# Editing an antibody against GrdX

The target is GrdX from Dethiosulfovibrio, possibly a single domain of it: MIVVTNNEKTRDSLPMAQWVDGTALDVLDEVESMLRTGYGLVSAPLSANNRLNRSPYRSIILGKQGTWSGDDLELVDKARAFLKSQRIVQDSSADVDYRWIDADLAKTAWDEGMKLGLQRRDPKGAPHE

The starting binder is an antibody Fv: VH: EVQLVESGGGLVQPGGSLRLSCAASGFKFSSYRMHWVRQAPGKGLEWVGWIFPVFGVTDYADSVKGRFTISADTSKNTAYLQMNSLRAEDTAVYYCARQDNLKIYWGQGTLVTVSS VL: DIQMTQSPSSLSASVGDRVTITCRASQDISHFLAWYQQKPGKAPKLLIYSASRLQSGVPSRFSGSGSGTDFTLTISSLQPEDFATYYCQQLYSPPQTFGQGTKVEIK

The two are predicted to dock like this:
């Protein structure tokens, strides 16, 4: 597994990371590029909690094979559309919280991916929160 | 700093074999897609293939599929291009390149000449 | 395979001219396109990534535009050091193909 992230906290706390020096949209671009070479999503590109989706940070985990039975590119397209339609939080006082929350969610998703190994995930993704 | 140094180029006869190396430094090698791109003398750039070392997955251009093999040794931060059944049309400068997001960082290239 | 067609194949221009090079993809590649400059005996140098984003250290006279199938590299005021061959590359899907190149000659 590898995490694609623009969050330094996530990069430094997980064993395999591809750093994105950019925005959450830049993270989605790199994820799409990897999906088109034959990898799959291990973590969801959007949270069920829309407040978390306004974070300037995004950490997305990919595997050699995805854990979803659905269309991974469609999930990324939905995430991109959401980010383009929303105001990303730019308040520096909230930035530390968004970094920690993103890193914590990424760690949780990483640990679940490691437990699942290559097992197929439930067709309905588990709720996040 | 990111550095890519190709080596192993030279003169080889048609039907022969040659192995190119790409020594990488300044980044975590296994986390980045590594490309091979070639340029025949006086011609344009041609994508040869790539490896994603973290997954060990490769892909190749149709022109080299079955003859060329890309591999990596993550303990040495080195990518390899094994070229077999070489033809005159394989004569080119061979570049290795690191893909960082949607950006490509190029090595200096190494010349392979296939001639009798 | 996605084919990338550059136009023109070569051009001659004077210092100070505005130069435009086009690249057409055989299918929609969104914004996954890069532009490179290559001088004789040298490796290609990244100018533009993601269709329109200027790489660090590249002069602001270079710009990229377009999305989908039609892309443009523009040099707003040609300088003597811009004498080179220019390539586009799609990064949408493997094989990640290049255009055939455009040679810019300064008159």
């Amino acid at each position: 597994m590898i995490v694609v992230t623009n969050n330094e906290k996530t990069r430094d706390s997980l064993p395999m990371a591809q750093w994105v020096d950019g925005t959450a949209l830049d993270v989605l671009d790199e994820v799409e590029s990897m999906l088109r070479t034959g990898y799959g999503l291990v973590s969801a590109p959007l949270s069920a909690n829309n407040r978390l989706n306004r974070s300037p940070y995004r950490s997305i985990i990919l595997g050699k094979q995805g854990t979803w039975s659905g269309d991974d590119l469609e999930l990324v397209d939905k995430a991109r559309a959401f980010l383009k339609s929303q105001r990303i939080v730019q308040d520096s006082s909230a930035d530390v919280d968004y970094r920690w929350i993103d890193a914590d969610l990424a760690k949780t998703a990483w640990d679940e991916g490691m437990k699942l190994g290559l097992q197929r995930r439930d067709p309905k993704g588990a709720p996040h929160e | 700093e990111v550095q890519l140094v190709e080596s192993g180029g030279g003169l080889v006869q048609p039907g022969g074999s040659l192995r190119l190396s790409c020594a990488a430094s300044g980044f975590k090698f296994s986390s980045y897609r590594m490309h091979w791109v070639r340029q025949a003398p006086g011609k344009g750039l041609e994508w040869v293939g790539w490896i994603f070392p973290v997954f060990g997955v490769t892909d190749y251009a149709d022109s080299v599929k079955g003859r060329f093999t890309i591999s990596a040794d993550t303990s040495k931060n080195t990518a390899y291009l094994q070229m077999n059944s070489l033809r005159a049309e394989d004569t080119a400068v061979y570049y290795c390149a690191r893909q960082d997001n949607l950006k490509i960082y190029w090595g200096q290239g190494t010349l392979v000449t296939v001639s009798s | 395979d996605i084919q990338m067609t550059q136009s023109p194949s070569s051009l001659s221009a004077s210092v100070g001219d505005r130069v435009t090079i086009t690249c057409r993809a055989s299918q929609d590649i969104s914004h996954f396109l890069a532009w490179y400059q290559q001088k004789p005996g040298k490796a290609p140098k990244l100018l533009i990534y993601s269709a329109s984003r200027l790489q660090s250290g590249v002069p602001s006279r270079f710009s990229g535009s377009g999305s989908g199938t039609d892309f443009t590299l523009t040099i707003s005021s040609l300088q003597p050091e811009d004498f080179a061959t220019y390539y586009c590359q799609q990064l949408y899907s493997p094989p990640q193909t290049f255009g055939q190149g455009t040679k810019v000659e300064i008159k």

Numbering runs sequentially along each chain. Residues marked heavy or light are the binder's; all others are the target's.

The site spans a strand around Q18 and a helix carrying the acidic D26, D29, E30 and E32. Initially, heavy R33 pairs with E30, heavy CDR-H2 rests against I2, M16, M34 and Y39, and the light chain meets D26, D29 and R36.

Every structure and outcome here is a computed prediction, not a laboratory measurement.

## Heavy S to E at position 30, N to D at position 101

Problem: How does this candidate's predicted binding stack up against the starting design's?

Solution: Far behind it, with no reliable pose. Heavy S30 originally grazes M16, while heavy N101 hydrogen-bonds to the W19 backbone and lies against V20 and E30. An acid beside E30 may be repelled, but neither edit is tested alone.

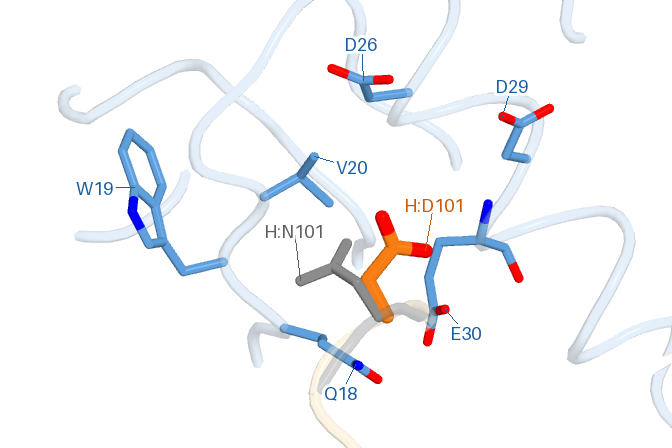
Heavy N to D at position 101, overlaid on the earlier pose near W19 and E30, with the old side chain gray, the new orange and target residues blue. These views use one predicted model apiece and draw its polar contacts as dashes; some don't hold up in repeat predictions, and the text doesn't count them.

## Heavy D to N at position 100, N to S at position 101

Problem: Does this candidate improve predicted binding over the starting design?

Solution: Yes, and both edits carry forward. Heavy D100 only brushes Q18 and W19, whereas heavy N100 hydrogen-bonds to the D21 backbone. Heavy S101 trades the W19 backbone for that of D26. The pose shifts, bringing heavy S31 and Y32 onto W19. Shedding negative charge plausibly suits this acidic surface, though the credit cannot be divided.

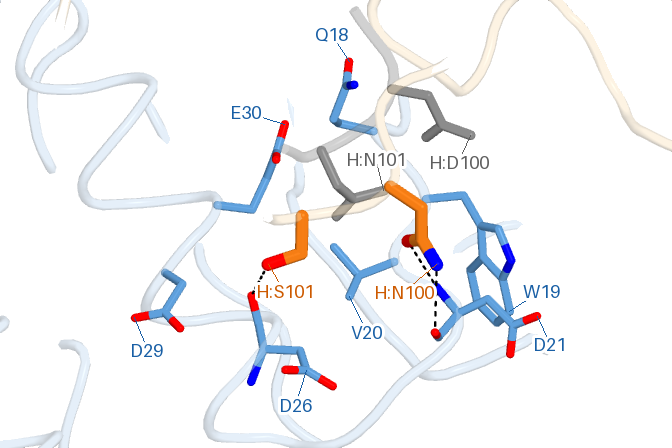
Heavy D to N at position 100 and N to S at position 101, with W19, D21 and D26.

## Heavy F to L at position 52, light H to F at position 31

Problem: Is this candidate expected to bind less well than the best design so far?

Solution: Yes, less well. Heavy L52 keeps the contact with M34 but loses Q18. Light F31 still lies against D29 and R80, but its ring cannot make histidine's hydrogen bond to D29. Either loss could matter.

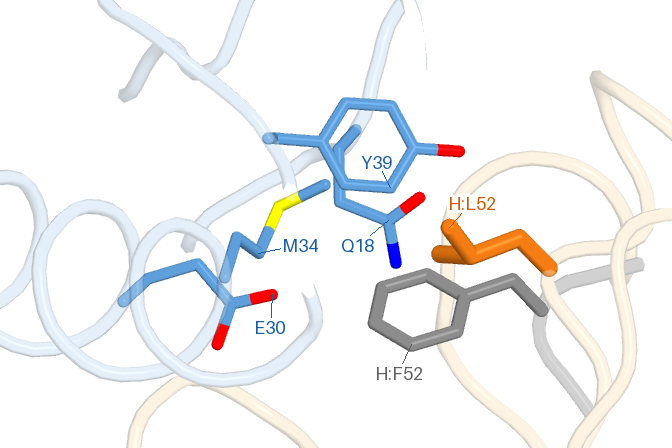
Heavy F to L at position 52, with Q18, M34 and Y39.

## Heavy F to L at position 52

Problem: Is this candidate a stronger or weaker predicted binder than the best design so far?

Solution: Neither; it is about equivalent, and heavy F52 stays. Leucine only skims Q18, M34 and their neighbours, while heavy R33 picks up M34. The previous decline therefore points toward light position 31 and its lost hydrogen bond.

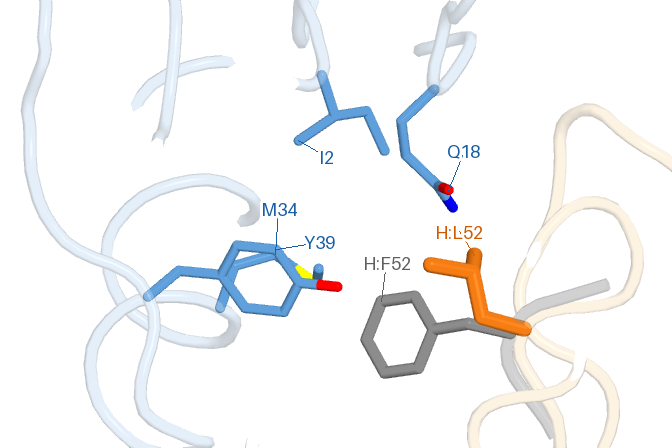
Heavy F to L at position 52 near I2, Q18, M34 and Y39, with the old binder overlaid on the new pose.

## Light H to Y at position 31, F to N at position 32

Problem: Is this candidate modelled to bind more tightly than the best design so far?

Solution: No, far less tightly, and its placement is uncertain. The edits replace both light H31, which bonds to D29, and light F32, which covers E32. Tyrosine may be too long for that bond, or asparagine too small for that surface.

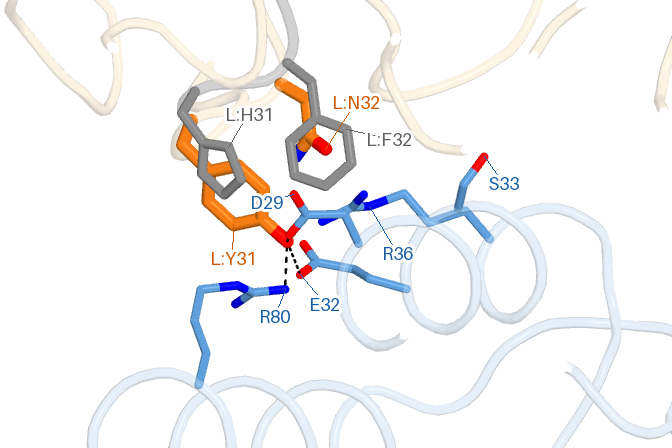
Light H to Y at position 31 and F to N at position 32, with D29, E32 and R80.

## Heavy S to Y at position 101, light Q to Y at position 96

Problem: Where does this candidate stand against the best design so far on predicted binding?

Solution: Far behind. Heavy Y101 still bonds to D26 and spreads across V20, D29 and E30; light Y96 grazes S33 and T37, where glutamine has no steady contact. But the pose shifts, and heavy S31 and Y32 lose their bonds to W19. The added bulk may lever the antibody off the strand.

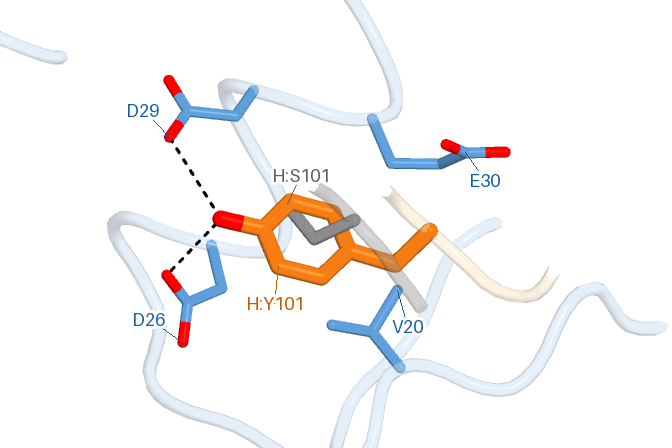
Heavy S to Y at position 101, with V20, D26, D29 and E30.

## Light R to W at position 53, Y to D at position 92

Problem: Does predicted binding improve over the best design so far?

Solution: No, it declines sharply, leaving no dependable pose. Tryptophan cannot replace light R53's salt bridge with D26. Aspartate could in principle pair with R36, but lacks the ring that light Y92 lays against it. Either edit may be responsible.

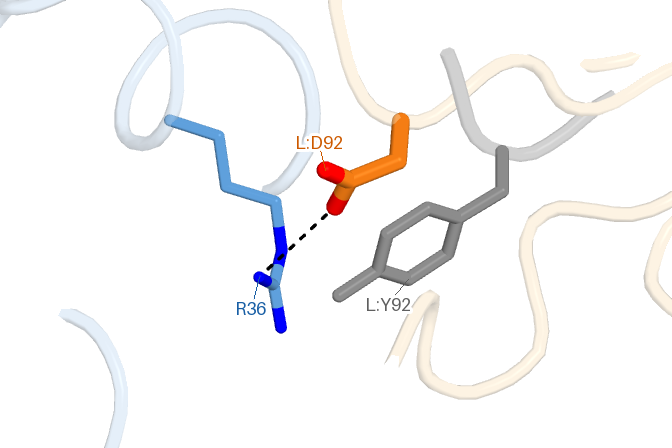
Light Y to D at position 92, with R36.

## Heavy F to M at position 52, S to H at position 101

Problem: Would this candidate be predicted to bind less well than the best design so far?

Solution: Yes, much less well, and no convincing pose emerges. Heavy F52 normally touches Q18 and M34, and heavy S101 the D26 backbone. Since heavy position 52 tolerates leucine, crowding by a ring at heavy position 101 is the likelier, though unproven, cause.

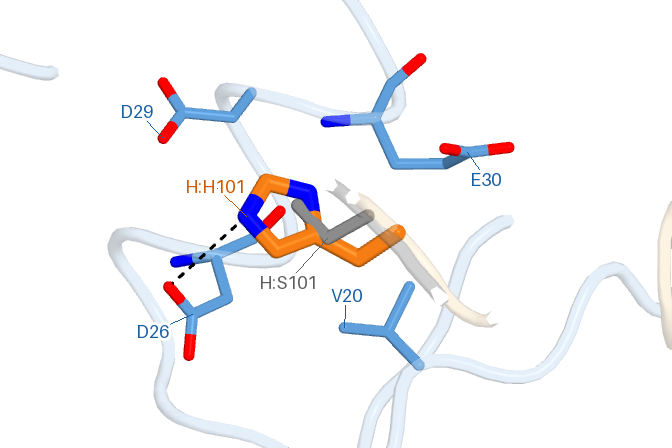
Heavy S to H at position 101, with V20, D26, D29 and E30.

## Heavy S to F at position 31

Problem: Which describes this candidate, a stronger or weaker predicted binder than the best design so far?

Solution: Stronger, and the edit is kept. Heavy F31 preserves serine's backbone hydrogen bonds to Q18 and W19 and now rests against R11 as well as W19. An aromatic ring suits the flat faces of arginine and tryptophan, apparently outweighing heavy Y32's lost bond to W19.

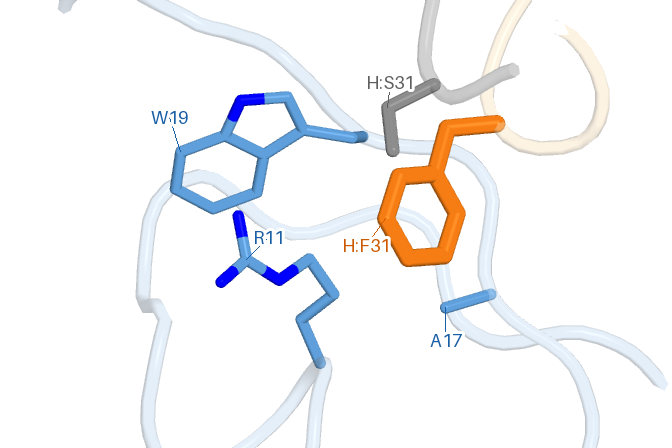
Heavy S to F at position 31, with R11, A17 and W19.

## Heavy F to N at position 31, light Y to N at position 92

Problem: Is tighter binding expected than with the best design so far?

Solution: No, much looser. Heavy N31 loses R11 and the backbone pairing with W19. Light N92 still bonds to and touches R36. The visible losses implicate the heavy edit, although both remove an aromatic ring.

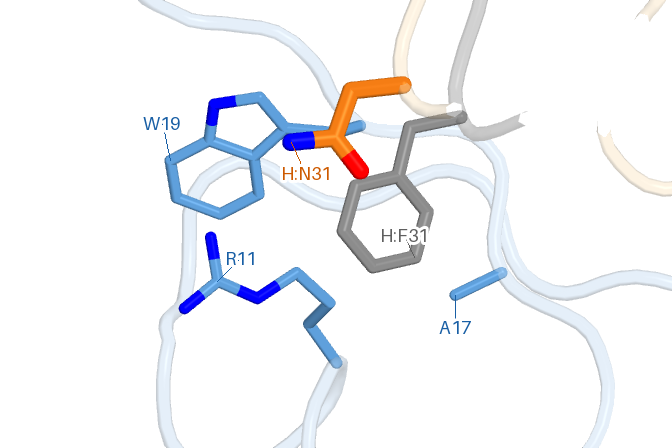
Heavy F to N at position 31, with R11, A17 and W19.

## Heavy F to T at position 52, N to S at position 100

Problem: How does predicted binding compare with the best design so far?

Solution: It falls behind. Heavy T52 loses M34, and heavy R33 its bond to S33. Heavy S100 keeps the D21 backbone bond and adds one to W19, while heavy K103 also reaches D21. These polar gains may not repay the lost hydrophobic packing.

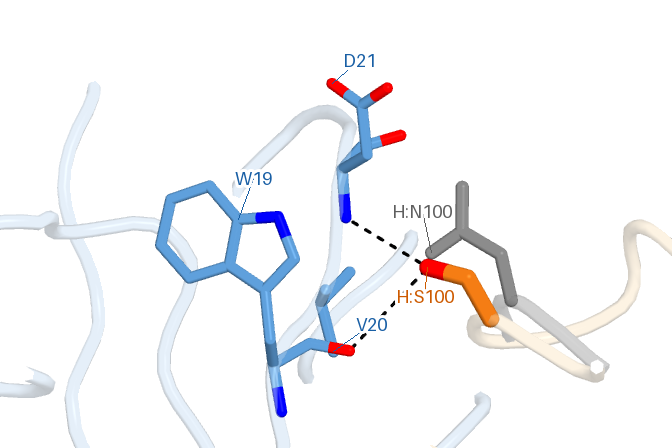
Heavy N to S at position 100, with W19, V20 and D21.

## Light L to F at position 91

Problem: Does this candidate improve on the predicted binding of the best design so far?

Solution: No, it declines. Light L91 just brushes S33; phenylalanine finds no lasting contact, and light F32 loses D29. The larger ring may disturb neighbouring binder residues.

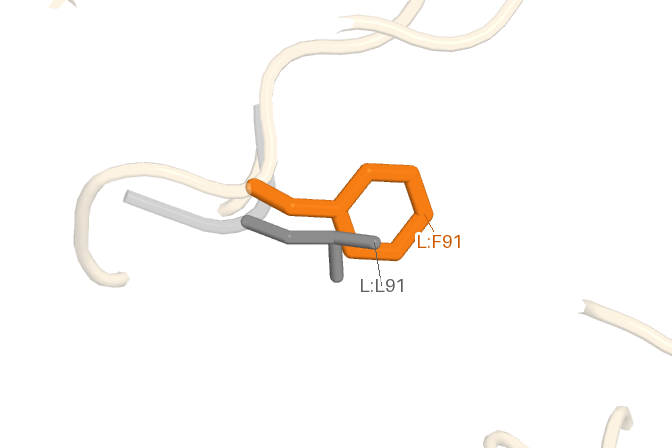
Light L to F at position 91, with no target residue near enough to draw.

## Heavy R to Y at position 33

Problem: Does the prediction have this candidate binding less well than the best design so far?

Solution: Yes, far less well, with no trustworthy pose. Heavy R33 forms a salt bridge with E30 and a hydrogen bond to S33. Neutral tyrosine cannot supply that charge, and this lone edit suggests the arginine is an anchor.

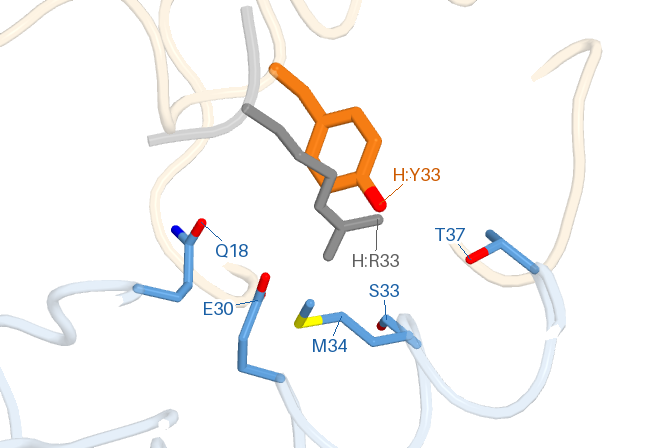
Heavy R to Y at position 33, with E30, S33 and M34.

## Heavy V to I at position 54, light F to W at position 32

Problem: Is this a stronger or weaker predicted binder than the best design so far?

Solution: Much weaker, and it cannot be placed confidently. Heavy V54 sits against M16, and light F32 against D29 and E32. Both edits enlarge side chains that may already fit snugly, but the contacts do not settle the cause.

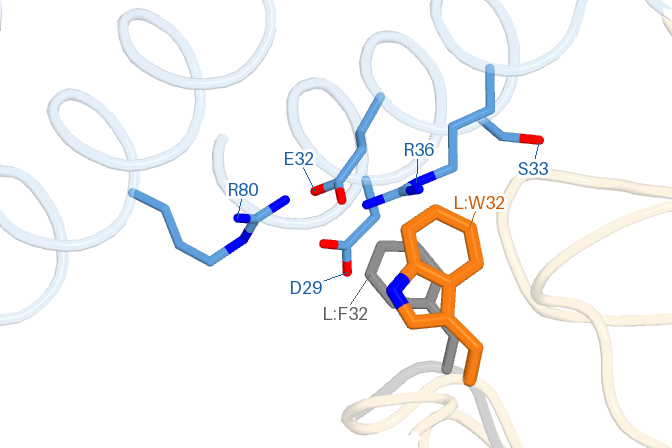
Light F to W at position 32, with D29, E32 and R36.

## Heavy F to D at position 55, K to R at position 103

Problem: Does this candidate bind more tightly in the model than the best design so far?

Solution: Yes, far more tightly, and both edits carry forward. Heavy D55 gives up M16 and K64 but keeps I2 and Y39, now hydrogen-bonding to that tyrosine. Heavy R103 bonds to the D21 backbone, where lysine has no steady contact. Heavy Y32 also regains its W19 bond. Better-matched polar partners may explain the gain, which belongs to the pair.

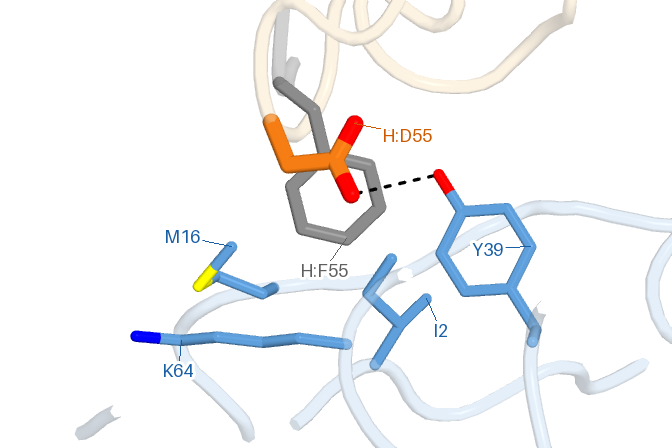
Heavy F to D at position 55, with I2, M16, Y39 and K64.

## Heavy R to E at position 33, light Y to D at position 92

Problem: How does this candidate's expected binding stack up against the best design so far?

Solution: Far behind, without a credible pose. Glutamate replaces heavy R33's attraction to E30 with likely repulsion, and light position 92 loses the ring that meets R36. Losing the arginine could suffice, as the earlier tyrosine edit suggests.

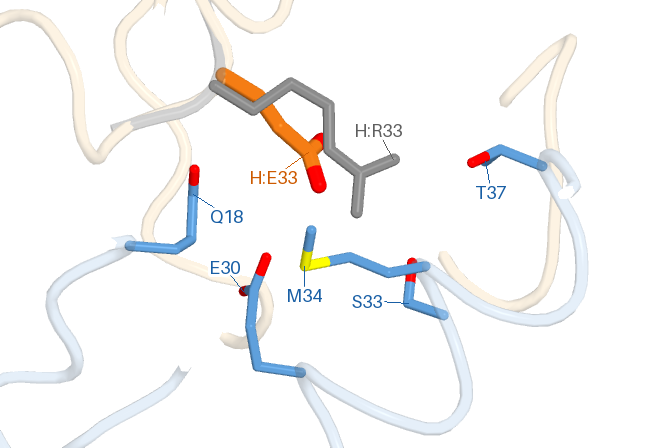
Heavy R to E at position 33, overlaid on the earlier pose near E30 and S33.

## Heavy V to Y at position 57, light Y to P at position 92

Problem: Is predicted binding improved over the best design so far?

Solution: No, it declines. Heavy position 57 trades Q65 for contact with Y39 and a bond to the T37 backbone. Light P92 touches R36 but loses the hydrogen bond, and heavy S101 loses its backbone bond to E30. These losses may outweigh the gains.

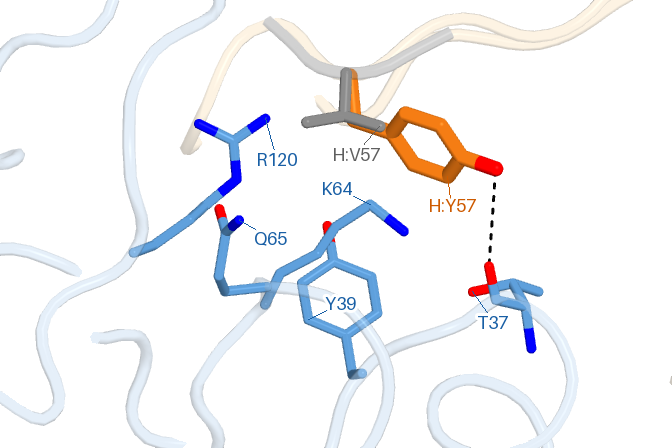
Heavy V to Y at position 57, with T37, Y39 and Q65.

## What GrdX wants from a binder

The overall best design is: VH: EVQLVESGGGLVQPGGSLRLSCAASGFKFSFYRMHWVRQAPGKGLEWVGWIFPVDGVTDYADSVKGRFTISADTSKNTAYLQMNSLRAEDTAVYYCARQNSLRIYWGQGTLVTVSS VL: DIQMTQSPSSLSASVGDRVTITCRASQDISHFLAWYQQKPGKAPKLLIYSASRLQSGVPSRFSGSGSGTDFTLTISSLQPEDFATYYCQQLYSPPQTFGQGTKVEIK

It carries heavy F31, D55, N100, S101 and R103 with an unchanged light chain. Its modelled interface is confident, and its predicted binding far exceeds the starting design's.

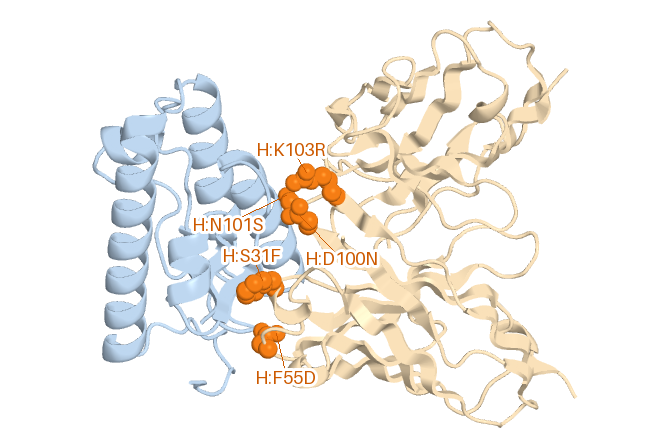
The final complex, with the target pale blue, the binder pale orange and edited side chains as orange spheres.

The predictions favor an aromatic ring at heavy position 31 against R11 and W19, and arginine at heavy position 33 for E30. In CDR-H3, they favor neutral heavy N100 and small heavy S101, with heavy R103 joining in to bond the target's backbone. Heavy position 52 accepts phenylalanine or leucine, while heavy D55 offers Y39 a polar partner. On the light chain, they favor keeping H31 and F32 against D29 and E32, R53 for D26, and Y92 for R36.

They disfavor new acids facing the acidic helix, rings at heavy position 101, and extra bulk at light position 91. Most of this evidence comes from paired edits, so the firmest lessons are those tested alone: keep heavy F31, heavy R33 and light L91.